Design review of a minibinder against cobalamin adenosyltransferase

A leucine on one of the target's helices is the landmark of this site, with side chains from two binder helices gathered around it. The target is cobalamin adenosyltransferase, possibly a single domain of it, and the binder is a 63-residue helical miniprotein. Every structure and outcome here is computed, and none is measured.

Target sequence: MKKTFVKESITDELSLKMIDTAKQKALEIGKPSVIAIVDESGILKAFLRMDGAPLLSVQVAIDKAYTAAGYNLPTHTWYDFIKNDPPLAAGATTGIDRLVIFGGGFPIKINGKTIGGIGVSGGHYTEDMEVAEAALKVIEGE

Starting binder: GLTEFQKGLVEIIEELIAEMRENYLTPEVEARLQEIEKYMYDPDLVYDALYVAGRLLARLRSQ

Computed backbone of the complex, before any changes:
Amino acid sequence: MKKTFVKESITDELSLKMIDTAKQKALEIGKPSVIAIVDESGILKAFLRMDGAPLLSVQVAIDKAYTAAGYNLPTHTWYDFIKNDPPLAAGATTGIDRLVIFGGGFPIKINGKTIGGIGVSGGHYTEDMEVAEAALKVIEGE
Amino acid sequence: GLTEFQKGLVEIIEELIAEMRENYLTPEVEARLQEIEKYMYDPDLVYDALYVAGRLLARLRSQ
Repeated sequence: MKKTFVKESITDELSLKMIDTAKQKALEIGKPSVIAIVDESGILKAFLRMDGAPLLSVQVAIDKAYTAAGYNLPTHTWYDFIKNDPPLAAGATTGIDRLVIFGGGFPIKINGKTIGGIGVSGGHYTEDMEVAEAALKVIEGE
Repeated sequence: GLTEFQKGLVEIIEELIAEMRENYLTPEVEARLQEIEKYMYDPDLVYDALYVAGRLLARLRSQ
């Protein structure tokens, strides 16, 4: 009987590079942001609250990263599931812990496997998505 | 300004805040509600405000 397995998790080096890239994008669009990276288990790995980022956005960025890693889906895709499934809509807004259903959270993937998640908050959620997407390009350029 | 959809989100946040002030008011809760109110009318941050309000109420109901 096999008793263990190997899984990949995001490194601190990649996490910090992604945060720096996200920060540069947030500066370009003029929206000080909170940027959170979790590992493949949803545990916070790296974190930056940019100067001027709203306090409210701290919890949101962390939970966006957690949602995206845990469900292996961008957070913005949840709205489409929820609006077309009344039982899920009733539970998601009041009962599913740390579920974020608007944009700004993405799984971090290598070779189709989720190695972590990134979450961004500080602007409109479409701007949060732009910041997170810029950070995801670090993976493609490496 | 806020879109009509976002005005609907503000109304939901107002209802959540009213419930927390009526049923769970402490100095700590009031401080958290004032933080939510600071941002709830901002078109960029109304979504964050809704999320945080919902999480706070869920936590208070579970205590």

That leucine is target Leu56. In the starting model, binder Glu35 and Tyr39 approach it from helix 2, and Asp48 and Val52 from helix 3. Helix 3 also faces target Asp63, Val100 and Phe102, while the loop before it lies by target Gly122 to His124. Each trial makes one swap in the running best, which at first is the starting design.

Trial 1. The swap p.Ala58Gln replaces a helix 3 alanine that only grazes target Thr94. Predicted binding is essentially unchanged, so the starting design stays. The glutamine extends along target Thr94, Gly95, Ile96 and Asp97 but brushes them lightly, probably too loosely to add anything.

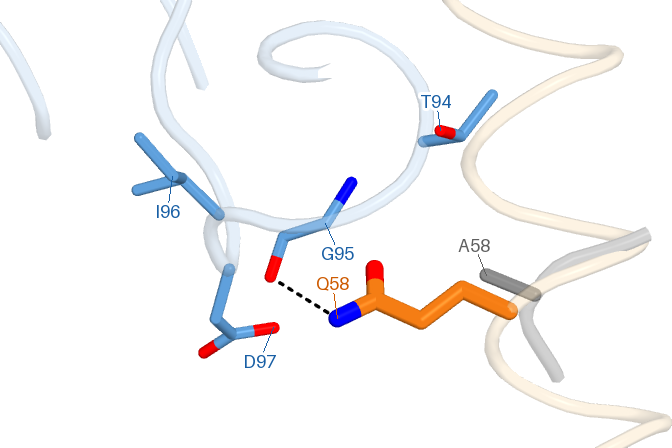
Close-up of p.Ala58Gln with target Thr94 to Asp97, showing the old side chain in gray, the new one in orange and target residues in blue. These views use one predicted model apiece and draw its polar contacts as dashes; a bond that most other predictions lack is treated as absent in the text.

Trial 2. Binder Tyr51, in helix 3, hydrogen-bonds to target Asp63 and packs against it, Val100 and Phe102. The swap p.Tyr51Asn is computed to be neutral and is not kept. Asparagine retains only the Val100 contact, but helix 1 residues Phe5, Leu9 and Ile12 now meet target Lys83 and Pro86. That added packing may offset the loss of the ring.

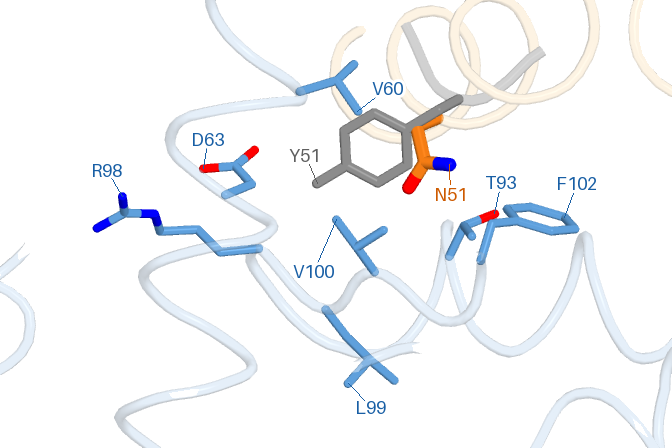
The swap p.Tyr51Asn among target Val60, Asp63, Val100 and Phe102.

Trial 3. Next, p.Asp48Leu alters a helix 3 aspartate that lies against target Leu56 and Val60 and hydrogen-bonds to Ser57, despite the like charge of target Asp128 nearby. The swap is predicted to weaken binding severely and is dropped. The binder has no reliable placement, so new contacts cannot be read. Leucine removes the charge repulsion but cannot form the hydrogen bond, suggesting that a polar anchor matters more here than extra hydrocarbon.

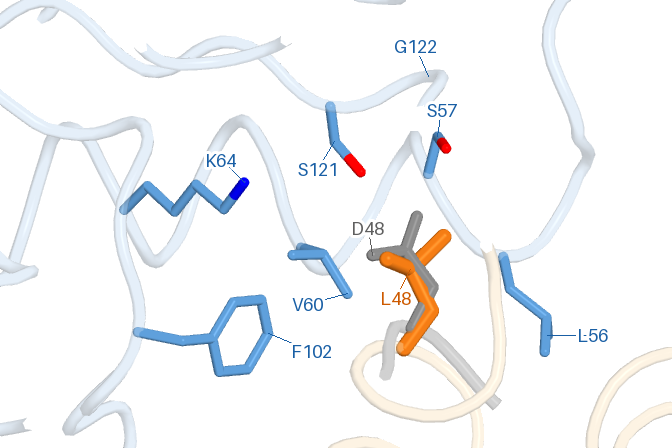
Target Leu56, Ser57, Val60 and Lys64 around p.Asp48Leu.

Trial 4. With p.Val52Leu, a helix 3 side chain resting on target Leu56 grows by one carbon. The variant underperforms in silico, and valine stays. Leucine reaches target Gln59 and Val60 as well as Leu56, while binder Asp48 gains a hydrogen bond to target Ser121 and binder Arg55 meets Gln59. These gains do not explain the decline, though the larger residue may crowd a space that valine already fills.

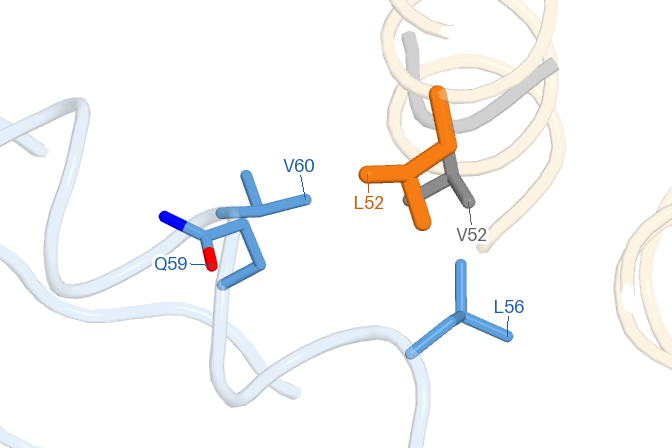
The swap p.Val52Leu beside target Leu56, Gln59 and Val60.

Trial 5. In the binder's loop, Asp44 forms a salt bridge with target Lys31 and lies on Gly123 and His124, close to acidic Glu127. Making p.Asp44Thr is computed to be unfavorable, and the running best stands. Threonine keeps the packing but loses the salt bridge. The attraction to Lys31 appears to outweigh any repulsion from Glu127.

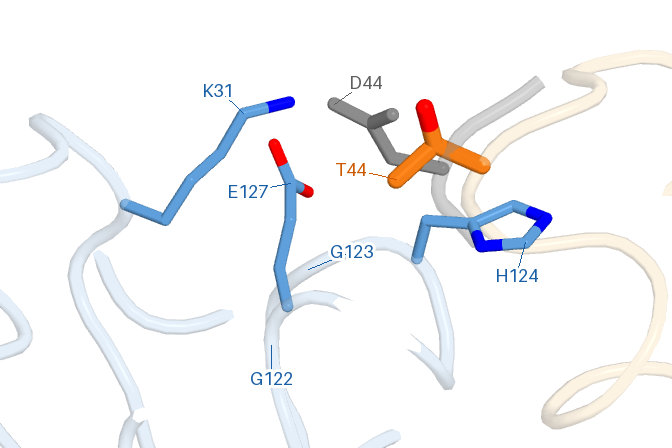
The swap p.Asp44Thr with target Lys31, Gly123, His124 and Glu127.

Trial 6. The swap p.Glu35Ser shortens a helix 2 residue that packs against target Leu55 and hydrogen-bonds to the backbone of Leu56. It performs on a par with the running best in silico and is set aside. Serine scarcely reaches either leucine, so the glutamate's contacts seem to contribute little.

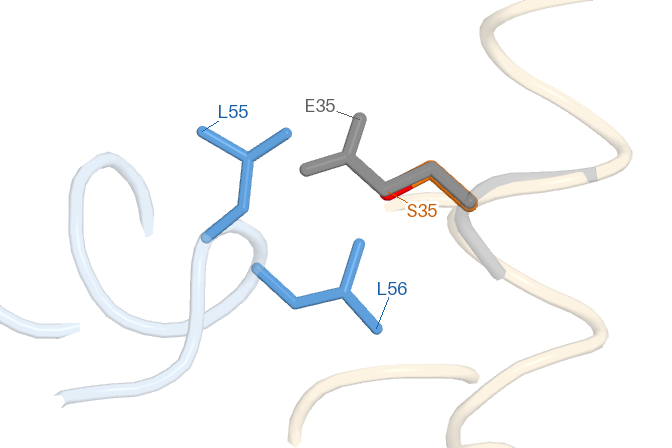
Target Leu55 and Leu56 next to p.Glu35Ser.

Trial 7. In p.Tyr51Leu, an aliphatic side chain replaces the tyrosine that bonds to target Asp63 and covers Val100 and Phe102. This is computed to be strongly unfavorable, and tyrosine remains. No dependable complex emerges. Loss of the ring cannot be the whole reason, since asparagine is tolerated. Leucine may sit badly beside charged Asp63, offering neither a polar group nor a flat face, but that is conjecture.

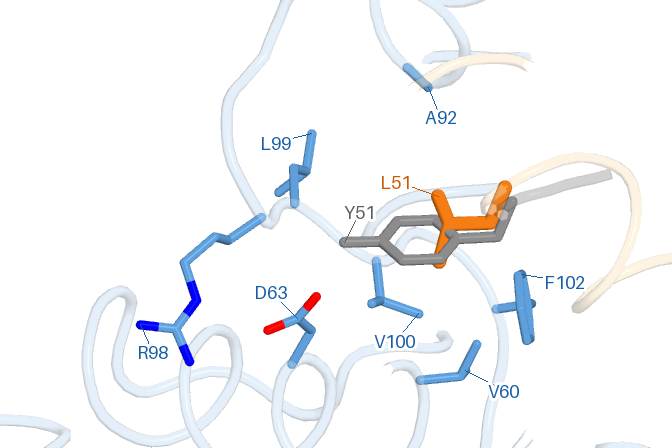
The swap p.Tyr51Leu near target Val60, Asp63, Val100 and Phe102.

Trial 8. Binder Leu16, in helix 1, has no lasting contact with the target, and p.Leu16Glu gives it a negative charge. The swap is predicted to strengthen binding, and this design becomes the running best. Glutamate just brushes target Thr94, too little to account for the gain. A polar residue may simply suit this edge of the interface better than leucine.

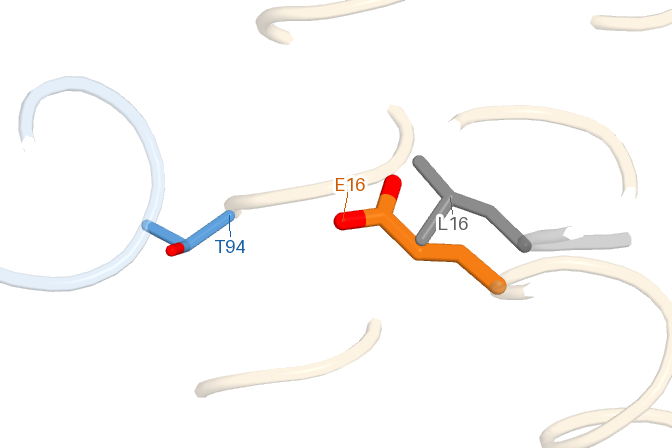
The swap p.Leu16Glu and target Thr94.

Trial 9. The swap p.Ile36Ser puts a small polar residue in helix 2, where isoleucine makes only glancing contact with target Leu56. The variant underperforms badly in silico and is discarded. The model cannot place it with confidence. So faint a contact hardly explains the loss; more likely, isoleucine supports the binder's own core and holds its helices in position.

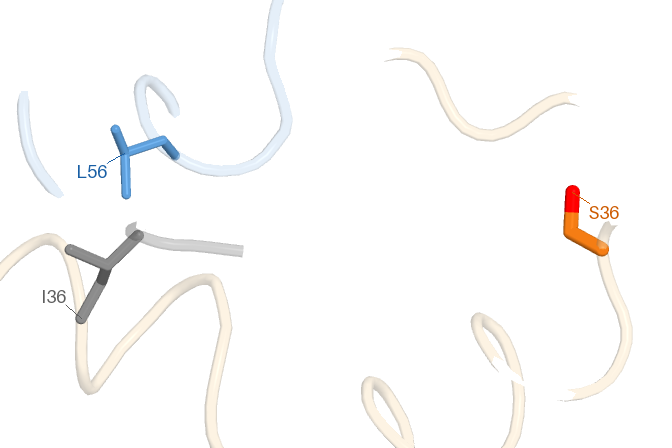
The swap p.Ile36Ser, laid onto the earlier design's pose, with target Leu56.

Trial 10. Binder Glu35, packed against target Leu55 in the running best, loses a methylene in p.Glu35Asp. Predicted binding holds about level, and glutamate is retained. Aspartate only skims target Leu55 and Leu56. Together with the serine result, this suggests that neither length nor charge matters much here.

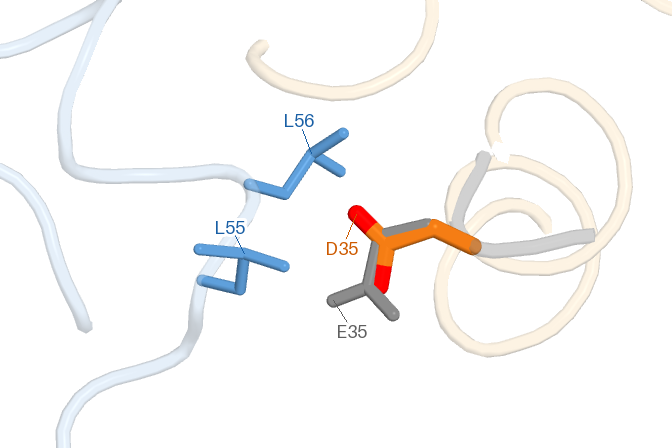
The swap p.Glu35Asp alongside target Leu55 and Leu56.

Trial 11. With p.Ala58Gly, the methyl group that grazes target Thr94 is removed. The variant outperforms the running best in silico and takes its place, carrying Glu16 along. Glycine still sits lightly by Thr94, and binder Tyr47 gains packing against target Tyr79. Glycine usually costs helix stability, but here it may let helix 3 settle differently. Simple relief of crowding is doubtful, because the larger glutamine carries no predicted penalty.

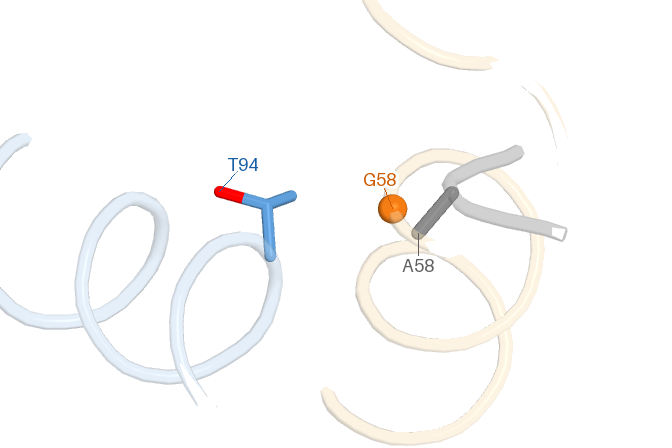
Target Thr94 beside p.Ala58Gly.

Trial 12. Binder Tyr47, early in helix 3, nestles among target Tyr79, Phe102 and Tyr125. The swap p.Tyr47Asp is predicted to weaken binding and is not adopted. Aspartate touches only Phe102. It probably loses out by covering less of this aromatic cluster and by bringing a charge into it.

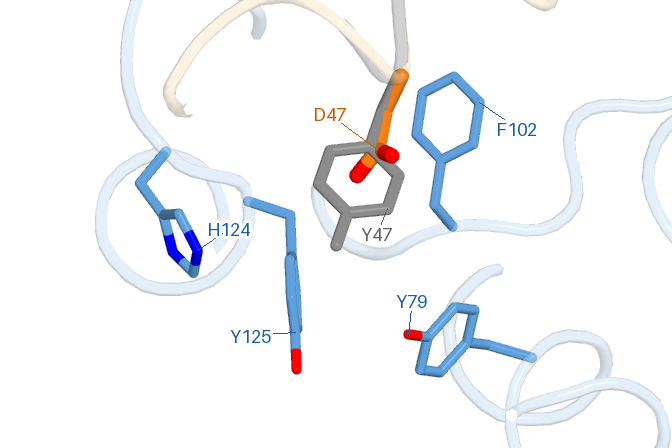
The swap p.Tyr47Asp among target Tyr79, Phe102 and Tyr125.

Trial 13. The swap p.Arg55Gln neutralizes a helix 3 residue that packs on target Gln59 and forms salt bridges with Asp63 and Asp97, close to positive Arg98. It is computed to be favorable and joins Glu16 and Gly58 in the running best. Glutamine hydrogen-bonds to the backbone of target Thr93, Ile96 and Arg98 and lies against Asp97, and its own backbone bonds to that of Thr93. An amide can both donate and accept hydrogen bonds, which suits an exposed loop backbone. That fit, and relief from repulsion by Arg98, plausibly outweigh the lost salt bridges.

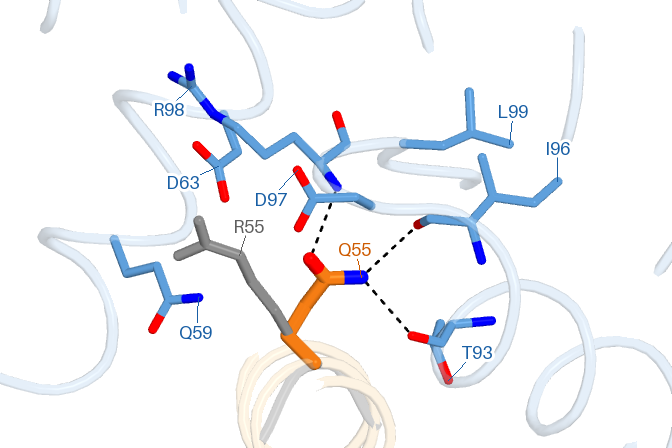
The swap p.Arg55Gln with target Asp63, Thr93, Ile96, Asp97 and Arg98.

Trial 14. Binder Tyr51 now contacts target Gln59, Val60, Asp63, Val100 and Phe102, and p.Tyr51Phe removes the hydroxyl that bonds to Asp63. The computed effect is negligible, so tyrosine stays. Phenylalanine keeps most of the packing, giving up Gln59 and adding target Arg98. The hydrogen bond looks dispensable when a ring fills the space.

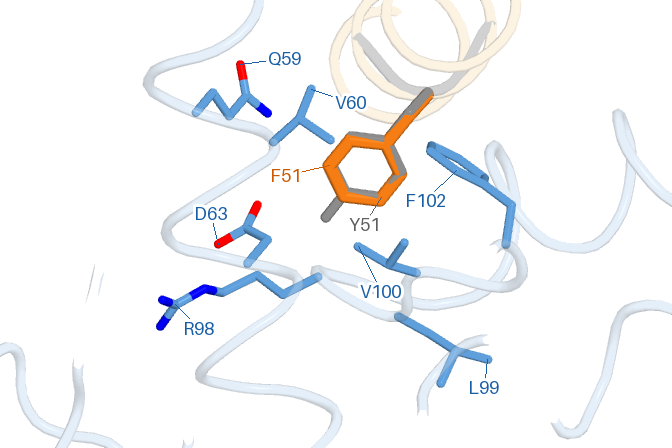
Target Val60, Asp63, Arg98, Val100 and Phe102 around p.Tyr51Phe.

Trial 15. The swap p.Asp44Glu lengthens the loop residue that pairs with target Lys31 and rests on Gly123 and His124. The two designs tie in silico, and the running best is unchanged. Glutamate keeps the salt bridge and His124, loses Gly123 and remains near target Glu127, while binder Glu35 regains its bond to the Leu56 backbone. Set against threonine, this points to charge as the useful feature.

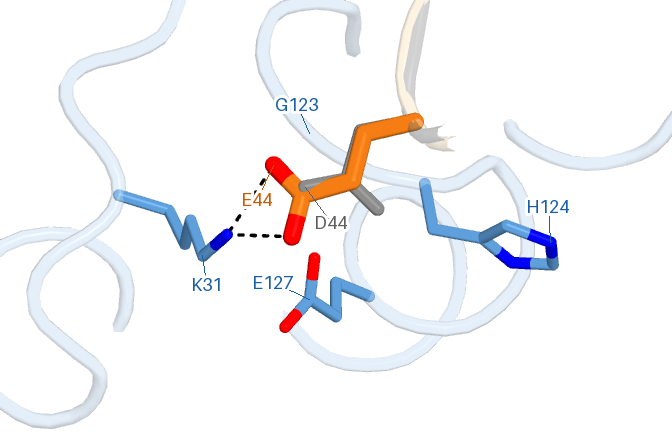
The swap p.Asp44Glu with target Lys31, Gly123, His124 and Glu127.

Trial 16. In helix 1, Gly8 lightly touches target Pro86, and p.Gly8Glu gives it a side chain. Binding is predicted to stay much the same, and the swap is left out. Glutamate packs on Pro86, but binder Phe5 loses target Asp85 and binder Leu50 loses target Ala89. The gain and losses may cancel.

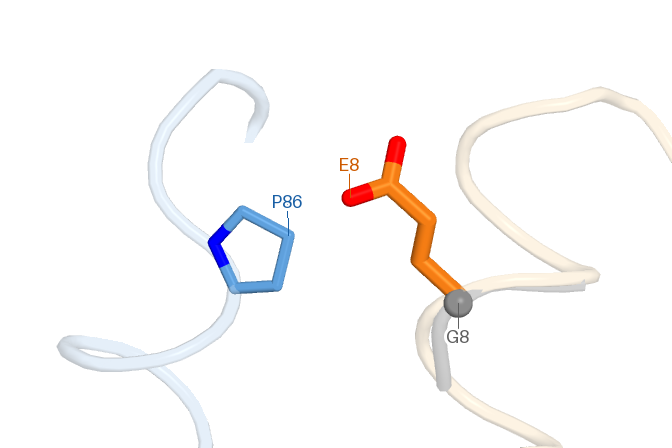
The swap p.Gly8Glu next to target Pro86.

Trial 17. Binder Arg32, in helix 2, hydrogen-bonds to target Gln59, and p.Arg32Asp reverses its charge. The swap makes no clear difference in silico and is not carried forward. Aspartate finds no stable partner, and packing lapses between binder Phe5 and target Ile82 and between binder Leu50 and target Ala89. The arginine's bond is presumably peripheral and worth little.

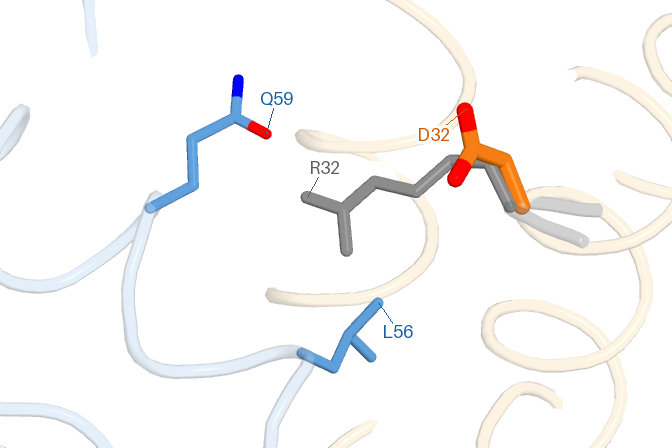
Target Leu56 and Gln59 near p.Arg32Asp.

Trial 18. The swap p.Ile36Pro replaces the helix 2 isoleucine that skims target Leu56. It is predicted to weaken binding drastically, so isoleucine stays. No trustworthy binding arrangement is found. Like serine, proline probably fails to supply the isoleucine's core packing, and its missing backbone NH may also disrupt the helix.

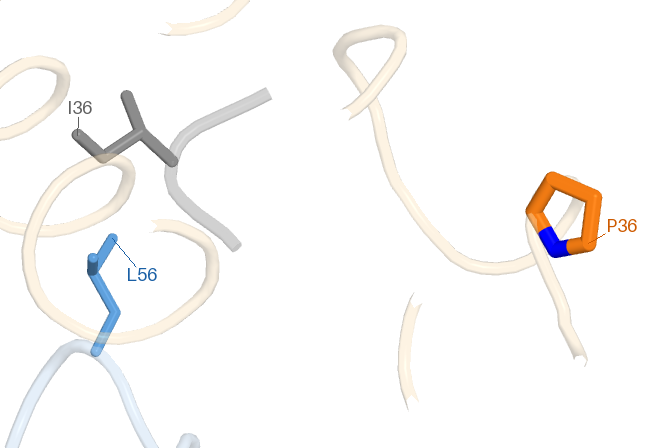
The swap p.Ile36Pro beside target Leu56, laid onto the earlier design's pose.

The best design overall comes from trial 13 and combines p.Leu16Glu, p.Ala58Gly and p.Arg55Gln. It outperforms the starting design by a wide margin in silico, and its interface is predicted with confidence.

Final binder: GLTEFQKGLVEIIEEEIAEMRENYLTPEVEARLQEIEKYMYDPDLVYDALYVAGQLLGRLRSQ

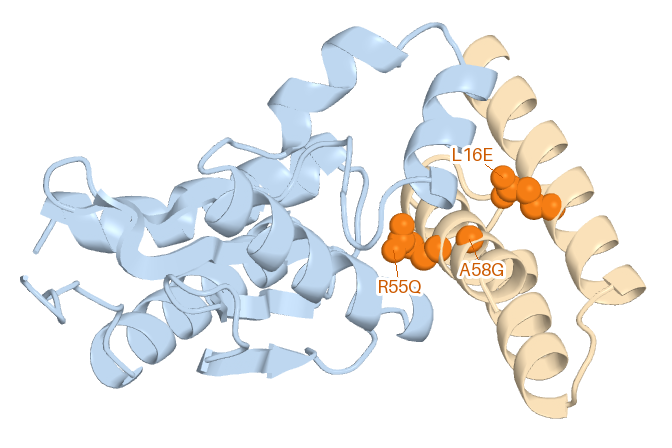
The whole final complex, with the target in pale blue, the binder in pale orange and the side chains that differ from the start as orange spheres.

The predictions favor an interface carried by binder helix 3 and the loop before it. They favor an acid at binder position 44 for target Lys31, a tyrosine at 47 for the aromatic cluster, aspartate at 48 for Ser57, and a compact valine at 52 against Leu56. Position 51 takes either tyrosine or phenylalanine over target Val100 and Phe102, and tolerates asparagine in the starting design. At 55, glutamine bonded to the target's loop backbone is preferred to a salt-bridging arginine. Glycine at 58 and glutamate at 16 also help in the models, for less certain reasons.

Binder Phe5, Leu9 and Ile12 cover the region around target Pro86, and binder Tyr39 and Leu45 lie on target Pro54, but their contributions are untested. Binder positions 8, 32 and 35 accept the swaps tried without predicted gain. The predictions argue against leucine at 48, 51 or 52, threonine at 44, aspartate at 47, and serine or proline in place of Ile36, which appears important despite hardly meeting the target.